The starting design is a 91-residue minibinder that rests mainly on its first and fourth helices and its C-terminal tail. Its target is a Bacillota protein annotated as containing a microcin J25-processing McjB C-terminal domain.

Target sequence: MKLARKLRLLLGLDKTALLSYLEAFLLLGWARTLLFRKFSKVAPSLGERGQETGRESDSALTPSMWRVAHSIQTVSQYTPWDSKCLVRAIAGMKMLERRGIGSTLYLGTAKDEDGKLIAHAWLRSGSHYISGAEVMDRFVVVDKFAKSAGTRSITEVSHDW

Starting binder: MKTREESALDILILFFESLEEKGISLDDFDRDPEQKQKDIEVLKEYRKENPKSKNYKDLENYLKKYGYEDNFEGFKSLLAQWAFKNSKKFI

In silico complex, binder last:
């Protein structure tokens, strides 16, 4: 009885959604490992430093963007490691990149109520925030990284414009 | 929207005070230790001369005016390295 019910629930899942959850789980784990490396080693993998992608959204890509956001938000609650703001932003950025969708990862700092420094990371794609937006207004941006949609490096494209 | 006029510069100065006060070594950052020390001295001198400044543009102009070769991007890089290491602890 319980096993049959679990099998029906599993068989009822959309395979695209299930694959996105597995992808999110693996990429959250991968992103978690990046936090043990020096920033100088990780920063190039986040995109073009100091740049932002455009804020216009392609309506054809919006369903994919929201699937990424939902998968990251949902799966991060169940990982056996801490999948907090930076891990979610890095993993989300990678999922969007794999779909040819541009995004911008932000690093910010602020004071907490005790006057101590805290840091936060969030992710934007077009006009939509994929992760970390609820508290982003508390933070001053201190760095940002842009990955352009489905193109060569943003530097090559931006250099000619 | 930008009610944080206190502000990127104040955050940067608090960052340097926290590093020295709490004994956090700049040698943990991917920046030449000698240049890191010069960065600290430049920022302290800037704040001493400009106690009410609230933005990075004023600091950038100061650095250019006095010929400091390691410019504003170097200071942002130190703060970004700290934010990267410490954002893994926030929600």
């Amino acid at each position: 009885m319980k096993l049959a019910r679990k099998l029906r629930l599993l068989l009822g899942l959309d395979k695209t959604a299930l694959l996105s959850y597995l992808e999110a789980f693996l990429l959250l784990g991968w992103a978690r490992t990046l936090l043990f490396r020096k920033f100088s080693k990780v920063a190039p993998s986040l995109g073009e430093r100091g740049q932002e992608t455009g804020r216009e959204s392609d309506s054809a890509l919006t369903p994919s963007m929201w699937r990424v956001a939902h998968s990251i938000q949902t799966v991060s609650q169940y990982t056996p490691w801490d999948s907090k703001c930076l891990v979610r932003a890095i993993a989300g950025m990678k999922m969007l990149e794999r779909r040819g969708i541009g995004s911008t990862l932000y690093l910010g700092t602020a004071k907490d109520e005790d006057g101590k420094l805290i840091a936060h990371a969030w992710l934007r794609s077009g006009s939509h925030y994929i992760s970390g937006a609820e508290v982003m207004d508390r933070f001053v941006v201190v760095d940002k990284f842009a990955k352009s949609a489905g193109t060569r490096s943003i530097t090559e494209v931006s250099h000619d414009w | 929207m930008k009610t944080r006029e206190e502000s990127a510069l104040d955050i940067l100065i608090l960052f340097f005070e926290s590093l020295e006060e709490k004994g956090i070594s700049l040698d943990d950052f991917d920046r030449d230790p000698e240049q890191k020390q010069k960065d600290i001295e430049v920022l302290k001198e800037y704040r001493k001369e400009n106690p009410k400044s609230k933005n990075y543009k004023d600091l950038e102009n100061y650095l250019k005016k006095y010929g400091y070769e390691d410019n504003f991007e170097g200071f942002k890089s130190l703060l970004a390295q700290w934010a990267f290491k410490n954002s893994k602890k926030f929600i």

Binder helix 1 lays I11, L14 and F15 against the target's L117. From helix 4, W82 covers the target strand from L117 to A119, while F84 sits among the target's L35, F39, V42 and L86. The tail reaches the target's C85 and V135. All structures here are predicted, and each effect comes from comparing modelled interfaces, not from measurement.

Step 1 swaps R to N at position 4, I to H at 11, Y to R at 56 and E to K at 60. R4 hydrogen-bonds to the backbone of target F139, I11 touches target A110 and L117, and Y56 and E60 make no lasting contact. The combination is predicted to be advantageous and becomes the current lead. H11 keeps the old contacts, reaches target V140 and hydrogen-bonds to target T109. A ring that can both pack and bond plausibly suits this partly polar strand, though the credit cannot be separated. N4 only grazes the target, R56 lies near the like-charged target K111, and K60 stays clear.

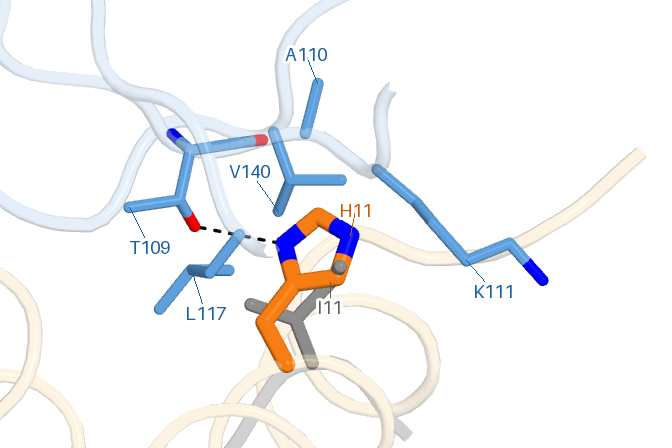
I to H at position 11 beside target T109, A110, L117 and V140, with the old side chain gray, the new one orange and target residues blue. These views use one predicted model apiece and draw its polar contacts as dashes; the text follows the consensus of the predictions, so the two can differ.

Step 2 swaps A to N at position 8 and K to Y at 88. A8 grazes target V140, and K88 rests on target L35 near the positive R32. The pair is predicted to be tolerated, with no clear change, so the lead stays. N8 remains peripheral, and Y88 only brushes target L35 and K84. Relief of charge repulsion may be offset by looser packing.

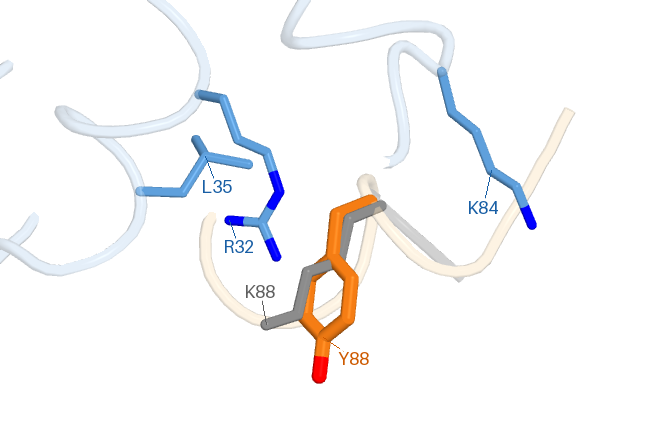
K to Y at position 88, with target R32, L35 and K84.

Step 3 swaps H to E at position 11, K to Y at 76, A to Q at 83 and K to R at 88. H11 bonds to target T109, K76 lies on target V142, A83 skims target G108, T109 and A119, and K88 touches target L35. The variant scores far below the lead and cannot be placed reliably. A carboxylate beside target L117 or crowding at 83 could be responsible, but no contacts are available to check.

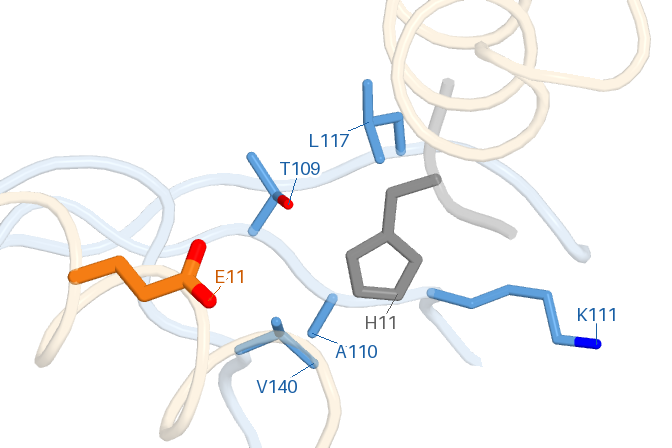
H to E at position 11, laid onto the earlier pose, with target T109, A110, L117 and V140.

Step 4 swaps F to Y at position 84 and K to E at 88. F84 occupies the hydrophobic patch around target F39, while K88 sits by target L35 and R32. This pair is expected to enhance affinity, and both swaps enter the lead. Y84 keeps the ring's packing and adds hydrogen bonds to the backbone of target L34 and R37. E88 sheds the like-charge pairing and bonds to the backbone of target K84, L86 and V87. Carboxylates readily accept bonds from backbone amides, so both swaps probably satisfy exposed main-chain groups.

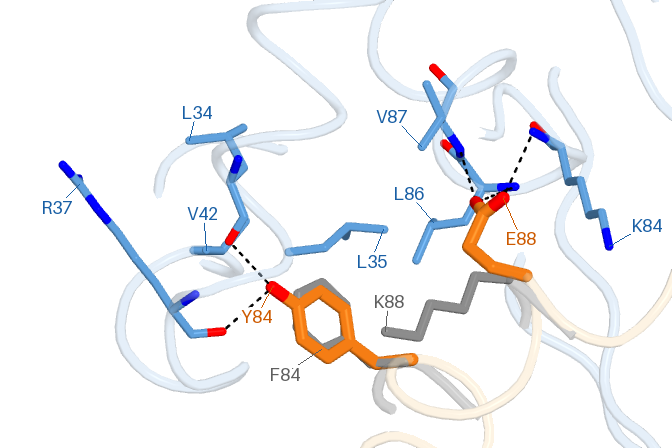
F to Y at position 84 and K to E at 88, with target L34, L35, R37, K84, L86 and V87.

Step 5 swaps E to N at position 21 and L to K at 79. E21 forms a salt bridge with target K116, and L79 lies against target V142. The result is predicted to be severely damaging, with no trustworthy binding arrangement. Asparagine cannot form the salt bridge, and lysine brings charge to a hydrophobic contact, so either could explain the loss.

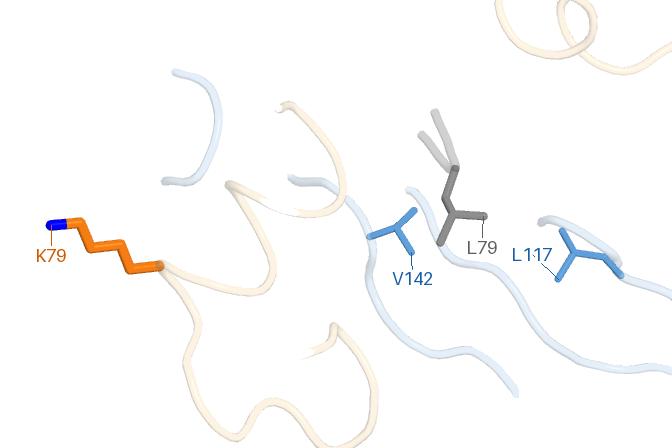
L to K at position 79, laid onto the earlier pose, with target L117 and V142.

Step 6 swaps H to N at position 11, F to M at 75, E to G at 88 and F to N at 90. H11 bonds to target T109 and E88 to the backbone near target K84. F90 covers target I118, A119, H120 and F139, while F75 has no stable contact. The set is computed to be highly unfavorable, and its placement is uncertain. Trimming several contacting side chains at once probably removes too much support.

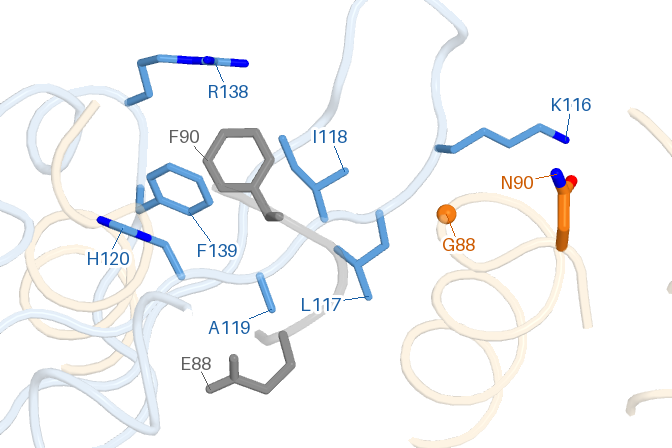
E to G at position 88 and F to N at 90, laid onto the earlier pose, with target I118, A119, H120 and F139.

Step 7 swaps H to I at position 11, N to V at 71, Q to E at 81 and F to D at 90. H11 bonds to target T109, N71 is off the interface, Q81 touches target F39, and F90 lies by target I118. These swaps are expected to reduce affinity sharply. I11 packs without hydrogen bonding, V71 stays clear, and E81 still meets target F39. D90 forms a salt bridge with target K84, while binder E21 loses its bridge to target K116. The new ion pair apparently cannot repay the lost bonds and aromatic contact.

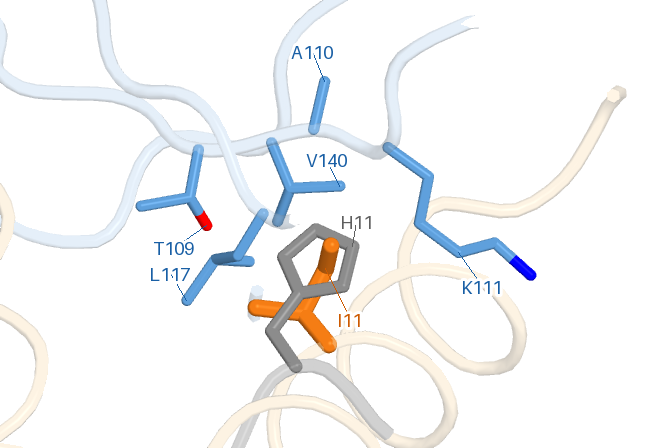
H to I at position 11, with target T109, A110, L117 and V140.

Step 8 swaps F to L at position 15, A to I at 83, N to E at 86 and F to W at 90. F15 grazes target L117, A83 and N86 graze target A119, and F90 lies along target I118 to H120. The variant falls far below the lead and has no dependable modelled position. Extra bulk at 83 or 90 may hold the binder away from the strands.

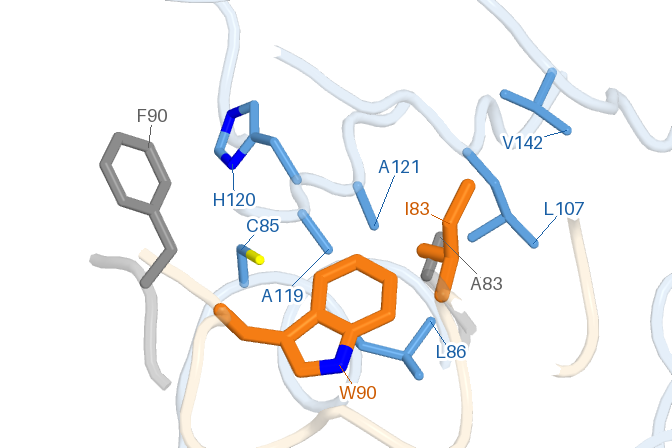
F to W at position 90 and A to I at 83, with target C85, L86, L107, A119 and H120.

Step 9 swaps H to N at position 11, D to K at 28, W to F at 82 and N to I at 86. H11 bonds to target T109, D28 is off the interface, W82 spans target L117 to A119, and N86 brushes target A119. The prediction is strongly unfavorable. N11 and K28 make no lasting contact, and F82 retains only target L117. Although I86 now meets target I118 and A119, the smaller residues at 11 and 82 probably give up more than it adds.

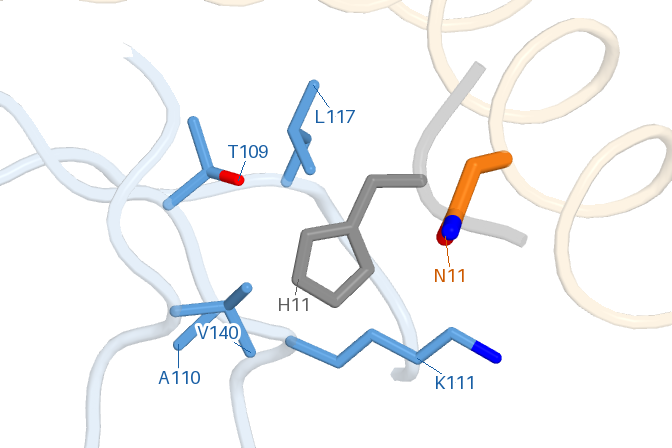
H to N at position 11, with target T109, A110, L117 and V140.

Step 10 swaps K to R at position 76 and L to E at 79. K76 brushes target V142, and L79 rests against it. The pair is predicted to be very damaging, leaving the binder without a reliable placement. Both charges have now accompanied large losses at 79, which suggests a need for a nonpolar side chain, although neither was tried alone.

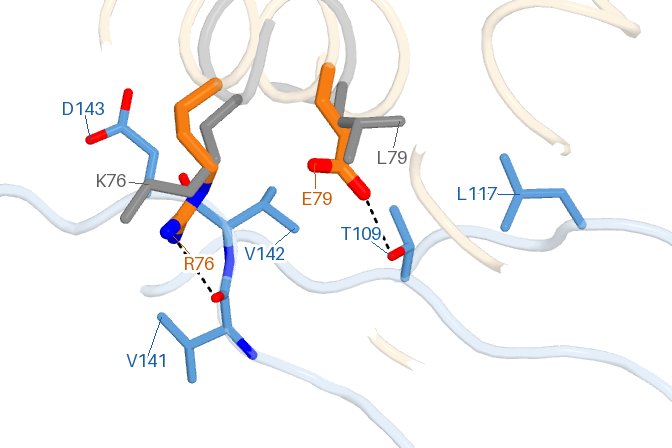
L to E at position 79 and K to R at 76, laid onto the earlier pose, with target T109, L117, V142 and D143.

Step 11 swaps H to I at position 11 and Y to F at 84, restoring two starting residues. H11 bonds to target T109, and Y84 to the backbone of target L34 and R37. The variant scores below the lead. I11 and F84 preserve the packing but lose those hydrogen bonds. This points to the value of the polar groups, without showing which matters more.

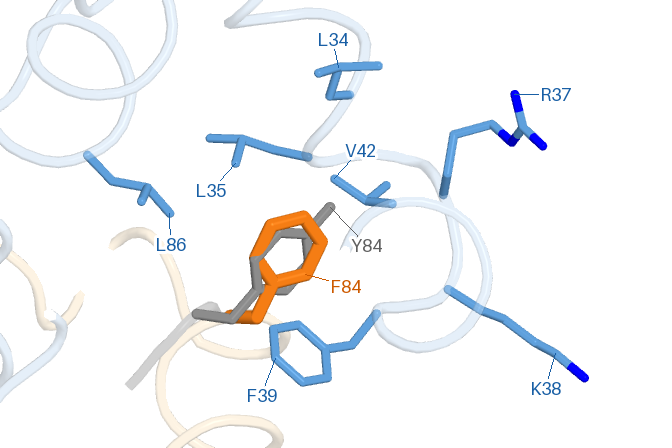
Y to F at position 84, with target L34, L35, R37, F39, V42 and L86.

Step 12 swaps S to F at position 7 and D to N at 30. S7 grazes target V140, and D30 hydrogen-bonds to target S40. A large reduction in affinity is expected. F7 gains contact with target V140, but N30 lets go of the target, and binder R56 loses a bond to the backbone of target G115. The lost bonds may outweigh the added packing.

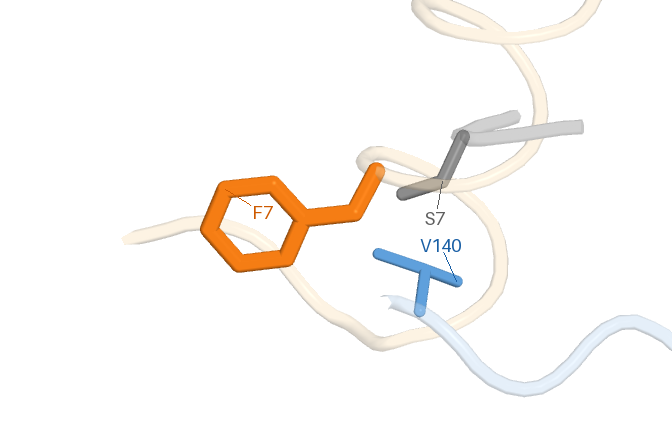
S to F at position 7, with target V140.

Step 13 swaps N to R at position 4 and K to Q at 89. N4 brushes target V140, and K89 has no stable partner. The pair is computed to be favorable and joins the lead. R4 makes no lasting contact and Q89 only skims target I118, so their own contacts do not explain the gain. The effect may be indirect, since binder E6 now touches target K111 and bonds to its backbone.

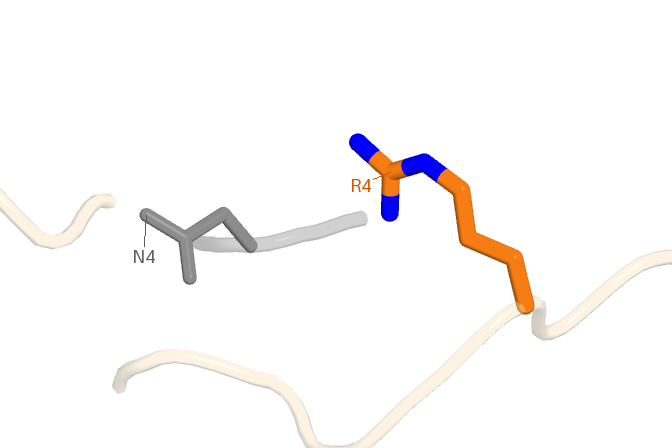
N to R at position 4, with the old binder laid onto the new pose and no target residue close enough to draw.

Step 14 swaps R to N at position 4 and Q to A at 81. R4 is clear of the target, and Q81 touches target F39. This variant scores far below the lead. N4 grazes target V140 and A81 still meets target F39, but binder E6 leaves target K111. That loss, or thinner coverage of F39, may contribute. N4 was also present in earlier leads, so it is not simply incompatible.

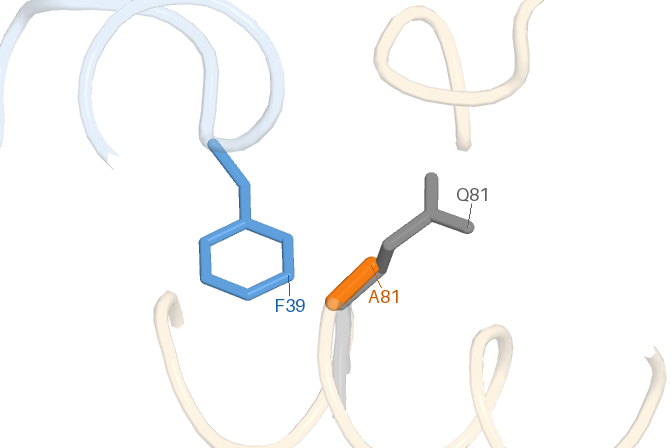
Q to A at position 81, with target F39.

Step 15 swaps L to V at position 14, E to K at 21, A to V at 83 and F to K at 90. L14 touches target K111 and L117, E21 pairs with target K116, A83 skims the strands, and F90 now rests on target C85. The set is predicted to be heavily damaging. V83 meets target L107 and A119, but V14 keeps only target L117, K21 and K90 disengage, and binder E6 loses its hold. Reversing the charge opposite target K116 is one likely cost.

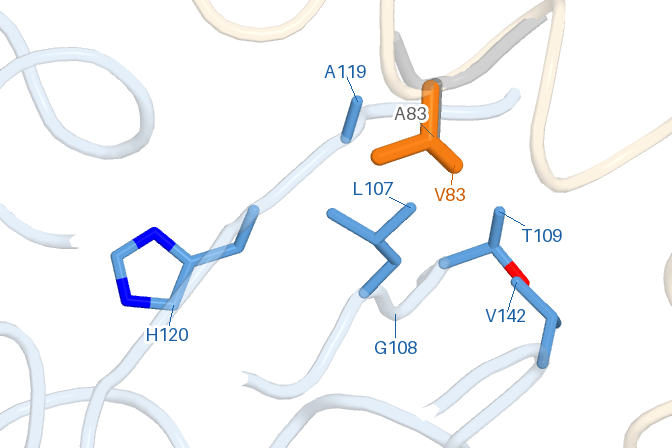
A to V at position 83, with target L107, G108, T109 and A119.

The best design is the lead from step 13. It scores far above the start and has a confidently predicted interface. It carries H11, R56, K60, Y84, E88 and Q89, with position 4 back at its original arginine.

Final binder: MKTREESALDHLILFFESLEEKGISLDDFDRDPEQKQKDIEVLKEYRKENPKSKNRKDLKNYLKKYGYEDNFEGFKSLLAQWAYKNSEQFI

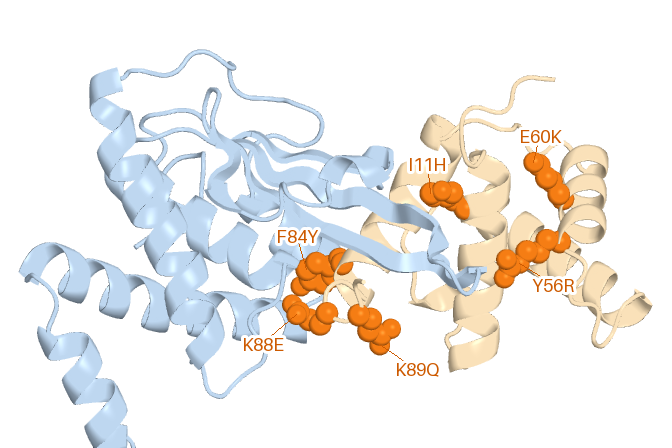
The final complex, with the target pale blue, the binder pale orange and side chains that differ from the start as orange spheres.

For this target, the predictions favor hydrophobic packing reinforced by hydrogen bonds, often to the backbone. Binder position 11 suits histidine, which bonds to target T109 while touching L117. Position 84 suits tyrosine, which fills the patch around target F39 and reaches the backbone of L34 and R37. Position 88 suits glutamate, bonding to the main chain at target K84. Around these, the best models retain L14 and W82 against target L117, L79 against target V142, Q81 beside target F39, an acidic residue at 21 facing target K116, and phenylalanine at 90.

The predictions argue against charge at binder position 79, anything larger than alanine at 83, a smaller ring at 82, and the replacements tried at 90. Because every swap came with others, these preferences are inferences from combinations.